Student: Which surface of the target does this binder cover?

Tutor: The target is a bacterial non-canonical purine NTP pyrophosphatase. The helical binder covers a largely nonpolar helix near its C-terminus, a neighboring strand and nearby loops. All structures and binding effects here come from computation, not measurement.

Student: These are the starting sequences.

Target: MKKILFGTANKEKIRHVRHILSPFSIEIIDPIQLGLKLDVTEDGDTPEKNAIKKAIAYYQTSGLPSFAIDSGLEINGLSNEEQPDVFVRRICSQEQKATDQQIIDHYVKKIRSVDDSTFGTWHNCIALVYSEAAPLLHSWQMEVLFTSNQSQKTTPGAPLNSIMCDLDSRCYFSDMAYMDRPDSRAIMSFLIAIWMSGKIVAPASAIAAVRRKCSLSSKRKTT

Binder: SEEEFLAGLPNMTADEILINFSRLVIKRAEELVKIGKIDKEEGEEEIKKMKKDLSDFISGKMPWLAFLFELVEFNEFVREND

Predicted complex (target, then binder):
Amino acid sequence: MKKILFGTANKEKIRHVRHILSPFSIEIIDPIQLGLKLDVTEDGDTPEKNAIKKAIAYYQTSGLPSFAIDSGLEINGLSNEEQPDVFVRRICSQEQKATDQQIIDHYVKKIRSVDDSTFGTWHNCIALVYSEAAPLLHSWQMEVLFTSNQSQKTTPGAPLNSIMCDLDSRCYFSDMAYMDRPDSRAIMSFLIAIWMSGKIVAPASAIAAVRRKCSLSSKRKTT
Amino acid sequence: SEEEFLAGLPNMTADEILINFSRLVIKRAEELVKIGKIDKEEGEEEIKKMKKDLSDFISGKMPWLAFLFELVEFNEFVREND
């Protein structure tokens, strides 16, 4: 079974990716399983920059093939200054963490300033690092319908899932099975194709071999 | 080649990733049949099936997830003989 580290602390994102990959022999490792507590500064102005930064940091720290996902949001009818872009969850001061419901309420207010509903576009990027070579990247856009009518079902860790709907099914994301979500196709296509290509290195035994080589080359074996 | 496929990923859609990878695996399967590492009758049958699935996926006759499962199974068949 091949192991890949998902470079995120968001448990909802981890559950989603684990679920959609569960039919395949790919084990998703989370940072808690490795005892990793990384505080990656996401100071990029694009999802690509932030995804790359996260994936590199987790790879360099763990030695495992690592991936990360980052997203930016554009909402129709908002001015450029009102657009969330990569700062979707930063609705308070820089020092305050907003709750999931505060995030929902904030965006419901923004939607109502335009209409009862409005289209939005997620700009997503997944980055994978498995060696010292440049990261592998895939970017996709996901158009959704935002609504001021919150679903009764909430998704802790993904608050906007209760106020955005899939364009084809018209379902709230919070009501959709993971396999039916439109971003699942992009994530699965990317990760499974790379897995099938054989680029994902065997995790524990390969890591142990690399660590032994590094220990021997840097160690005082000449003594 | 796998390196060309991986280098092209940033310019592909999700569907194009599967389409292009499936073509890579089909080509590898044909090579293995030609050199006798895959039984000719079995290999040609599996390749024919995968080519039909690919055509059906491109034309919209085959759902995305169904195609993905068929592609994974076909790749496993090819890898086991490689």

Each variant is compared with the reference, the best binder so far. What about L to M at position 9 with F to L at position 21?

Tutor: Binder L9 rests on target F190 and I194, and binder F21 on target M196 and S197. Predicted binding is essentially unchanged. M9 keeps both partners and L21 still reaches M196, so these nonpolar replacements seem adequate. A backbone hydrogen bond to target H138 shifts from binder M12 to M9.

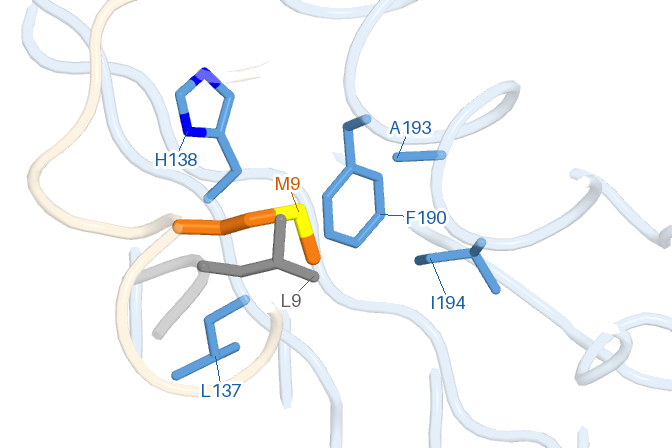
L to M at position 9 near target F190 and I194, with the old side chain gray, the new one orange and target residues blue. The close-ups each come from a single predicted structure, whose polar contacts are dashed; the text goes by what most predictions agree on, which may be fewer bonds.

Student: And L to A at position 9?

Tutor: This replaces the same leucine against target F190 and I194. The result is a large predicted loss. The hydrogen bond shifts as before, but both nonpolar contacts vanish, so alanine is probably too short.

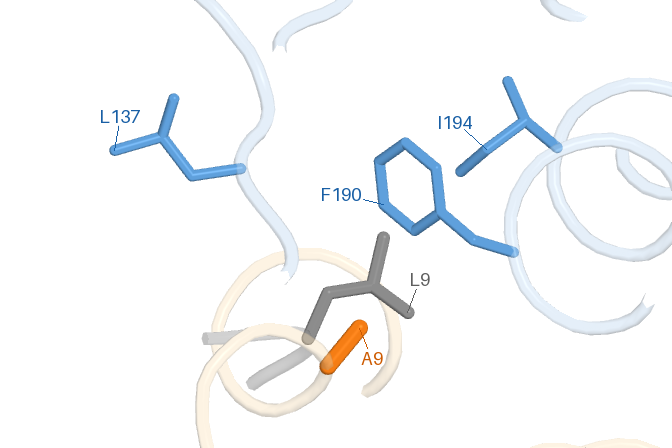
L to A at position 9, beside target F190 and I194.

Student: What about I to T at position 17 with W to K at position 64?

Tutor: I17 touches target H138 and S189, while W64 lies against target R185 and M188. The pair is predicted to destabilize the complex severely. No reliable binding arrangement emerges. Both substitutions make nonpolar contact sites more polar, but their effects cannot be separated.

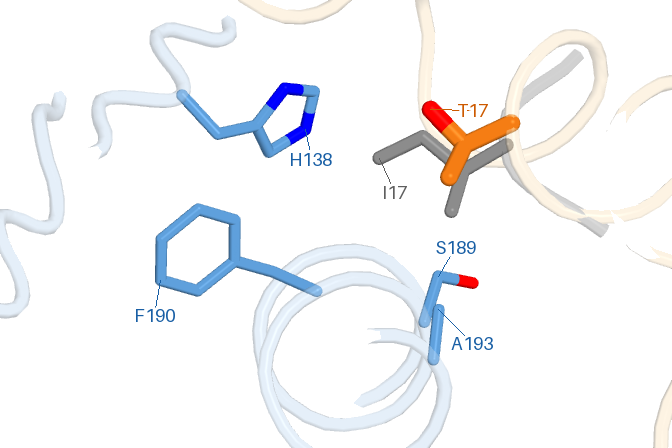
I to T at position 17, overlaid on the reference pose near target H138 and S189.

Student: F to I at position 5?

Tutor: F5 covers target A193. This brings a predicted loss. I5 makes no lasting contact, and binder M12 loses its hydrogen bond. Reaching a residue as small as alanine may take the longer ring.

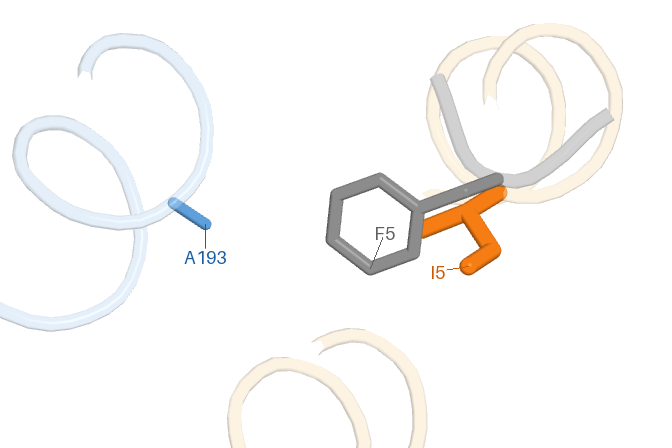
F to I at position 5, with target A193.

Student: W to F at position 64?

Tutor: The tryptophan leans on target R185 and M188. Here there is a predicted gain, and this variant becomes the reference. F64 has the same partners, so the contacts don't explain it, though the smaller ring may fit more easily.

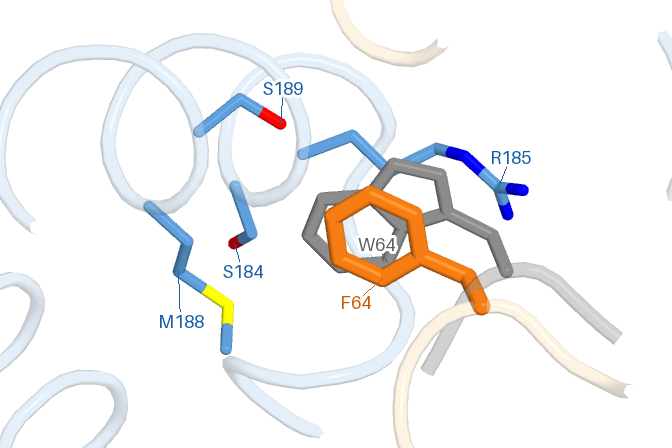
W to F at position 64, beside target R185 and M188.

Student: F to Y at position 21 with N to M at position 75?

Tutor: In this reference, F21 meets target A193, M196 and S197, and N75 hydrogen-bonds to the M196 backbone. A large predicted loss follows. M75 touches target I192 and M196 but cannot make that bond, and binder Y21 and L71 are out of contact with M196. Disruption around M196 is a plausible cause, though neither substitution is isolated.

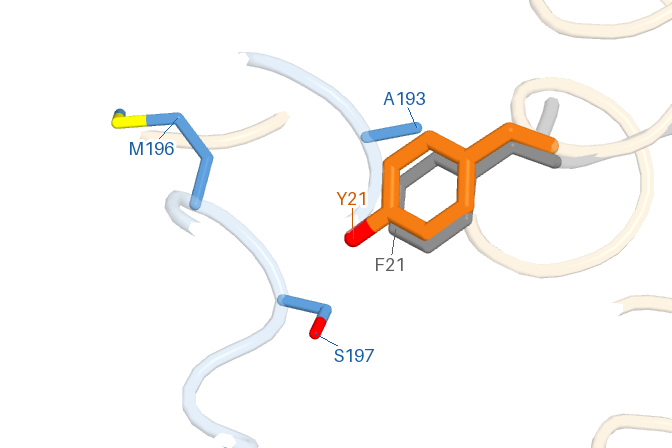
F to Y at position 21, near target A193, M196 and S197.

Student: F to S at position 64?

Tutor: F64 sits against target R185 and M188. Serine is predicted to destabilize the complex greatly. It only grazes R185 and leaves M188, suggesting that this site needs nonpolar bulk.

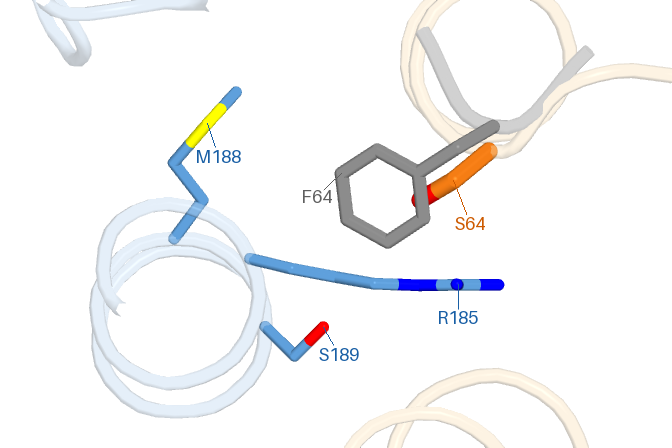
F to S at position 64, with target R185 and M188.

Student: P to G at position 10 with E to Q at position 76?

Tutor: P10, in a loop, just brushes target L137, and E76 has no persistent contact. Together they are predicted to stabilize the complex, so both join F64 in the reference. G10 forms a backbone-to-backbone hydrogen bond with L137, and binder L9 now also reaches target L136. Glycine is flexible and has the backbone NH that proline lacks, which may explain this. Q76 makes no lasting contact, but removing a charge could also contribute.

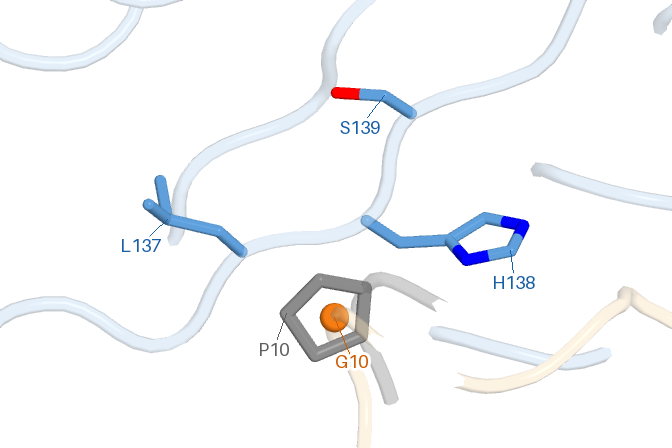
P to G at position 10, alongside target L137 and H138.

Student: T to S at position 13 with D to W at position 15?

Tutor: T13 lightly touches target H138, and D15 forms a salt bridge with target R185. The outcome is a predicted loss. S13 keeps its faint contact, while W15 lies against R185 without pairing with its charge. The missing bridge may be responsible, although binder L9, A14 and F64 also lose contacts.

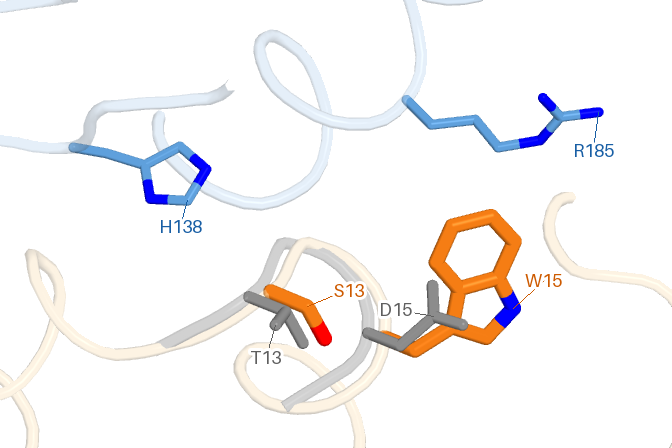
T to S at position 13 and D to W at position 15, near target H138 and R185.

Student: L to V at position 18 with F to Q at position 69?

Tutor: L18 contacts target S189, and F69 spans target P23 and F24. The prediction hardly moves, so the reference stays. V18 retains S189 and Q69 retains only F24, while binder L65 picks up target M179. The P23 contact appears dispensable.

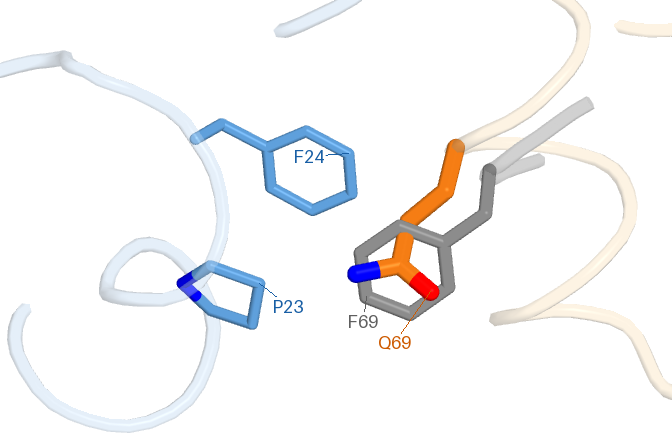
F to Q at position 69, by target P23 and F24.

Student: T to S at position 13 with F to I at position 69?

Tutor: Again, T13 skims target H138 and F69 covers target P23 and F24. Predicted binding stays level. S13 still skims H138, and I69 keeps F24. With serine tolerated here, W15 looks the likelier cause of the earlier loss.

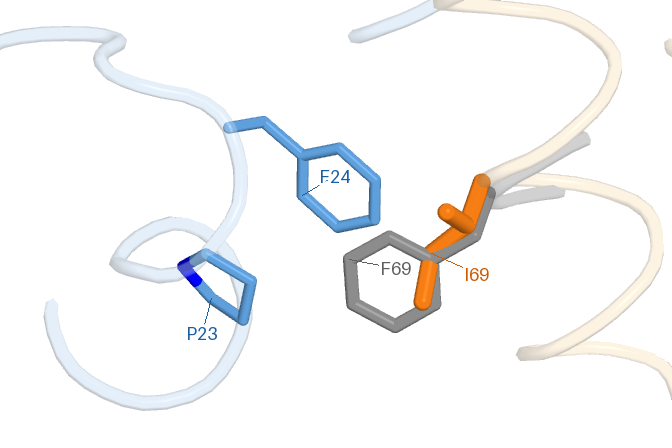
F to I at position 69, by target P23 and F24.

Student: F to Y at position 21 with F to M at position 69?

Tutor: F21 lies on target M196 and S197, and F69 on the P23 and F24 loop. There is no appreciable predicted change. Y21 keeps both partners and hydrogen-bonds to their backbone, while M69 holds F24. Tyrosine can apparently fit, which casts suspicion on M75 in the earlier pairing, though the reference has since changed.

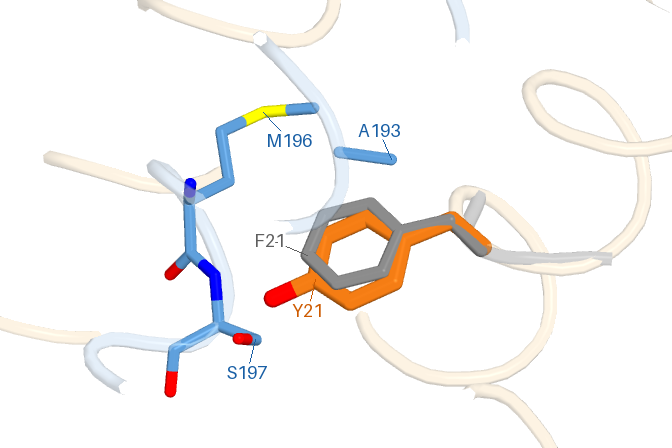
F to Y at position 21, with target M196 and S197.

Student: I to L at position 17 with L to I at position 18?

Tutor: I17 nestles against target H138, S189 and F190, and L18 against S189. The swap gives a large predicted loss. All those partners remain, so the contacts offer no explanation. Side-chain shape may matter, perhaps at 17, since branched valine is tolerated at 18.

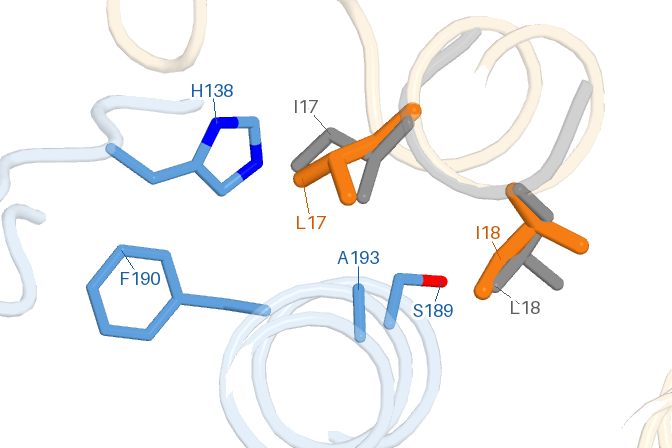
I to L at position 17 and L to I at position 18, around target H138, S189 and F190.

Student: L to R at position 18?

Tutor: The leucine's partner is target S189. Arginine is predicted to destabilize the complex substantially. It hydrogen-bonds to S189 but brings positive charge close to target R185, and repulsion probably outweighs the new bond.

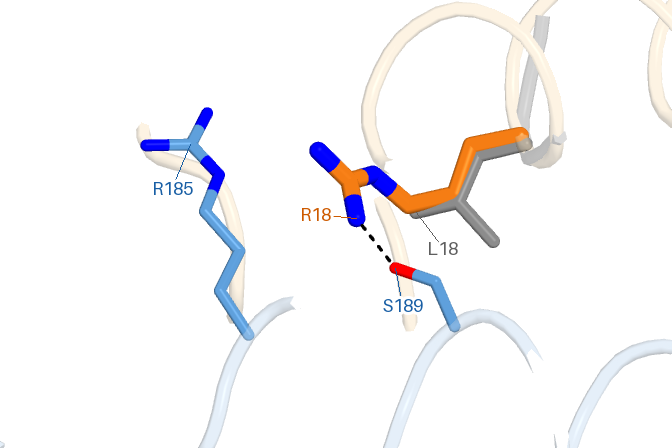
L to R at position 18, near target R185 and S189.

Student: L to K at position 9 with A to K at position 14?

Tutor: L9 fits against target L136, F190 and I194. A14 sits against target R185 and A186, with a backbone hydrogen bond to S189. The predicted loss is large, and the binder's placement becomes uncertain. Either lysine could be responsible, one putting charge in a nonpolar patch, the other adding bulk and like charge beside R185.

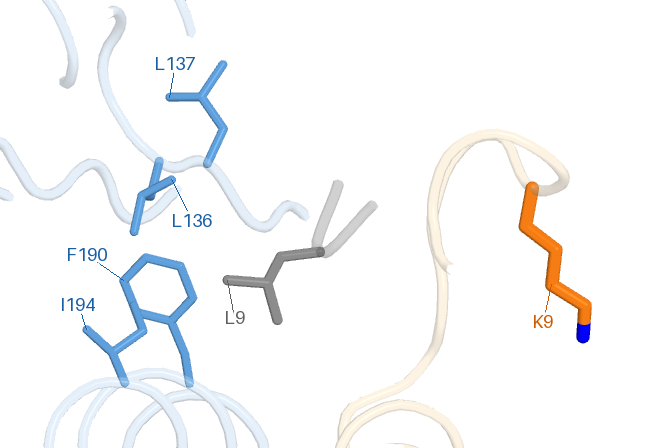
L to K at position 9, overlaid on the reference pose near target L136, F190 and I194.

Student: L to I at position 9 with G to M at position 10?

Tutor: L9 has those same nonpolar partners, and G10 bonds to the target L137 backbone. This pair is predicted to destabilize the complex. I9 keeps F190 and I194 and bonds to target H138, but misses L136. M10 touches L137 without the hydrogen bond. A looser fit along the strand may be the cause.

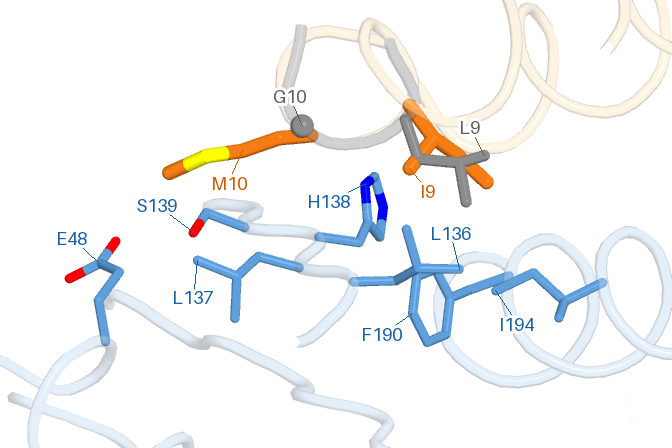
L to I at position 9 and G to M at position 10, near target L136, L137, F190 and I194.

Student: L to G at position 6?

Tutor: L6 contacts target L136 and K199. Glycine causes a large predicted loss. It scarcely reaches L136, which binder L9 also loses. Removing the side chain probably leaves a gap, and glycine may loosen the binder's first helix.

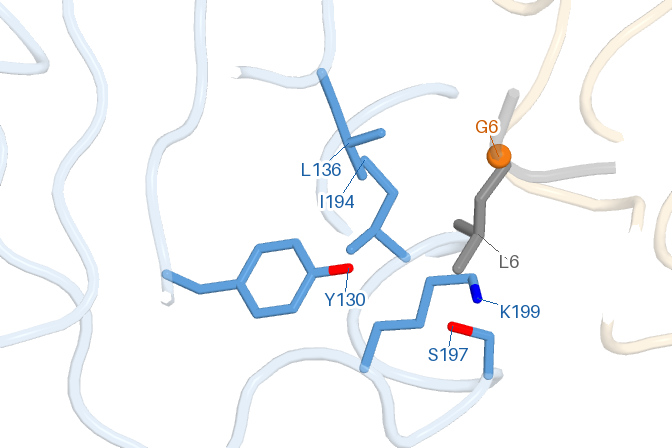
L to G at position 6, near target L136 and K199.

Student: Which design is best overall?

Tutor: The one carrying W to F at position 64, P to G at position 10 and E to Q at position 76. It is a predicted gain over the start, with a confidently modelled interface.

Final binder: SEEEFLAGLGNMTADEILINFSRLVIKRAEELVKIGKIDKEEGEEEIKKMKKDLSDFISGKMPFLAFLFELVEFNQFVREND

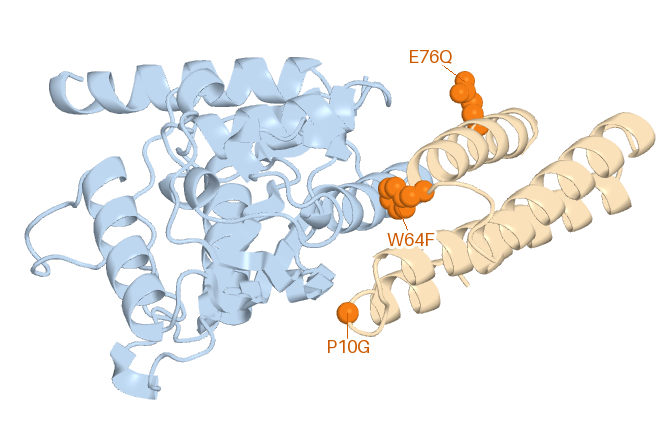
The final complex, with the target pale blue, the binder pale orange and the substituted side chains as orange spheres.

Student: So what does this target want from a binder?

Tutor: The predictions favor sizeable nonpolar side chains at binder positions 5, 6 and 9, covering target A193, L136, F190 and I194, and phenylalanine over tryptophan or serine at 64, against R185 and M188. With less certainty, because the evidence comes from paired substitutions, they favor G10 along the target strand, D15 opposite R185, I17 against H138 and F190, and N75 bonded to M196. Position 21 accepts several large side chains, and 69 is permissive. The predictions argue against shrinking the side chains at 5, 6 and 9, putting charge into nonpolar sites, and placing positive charge near target R185.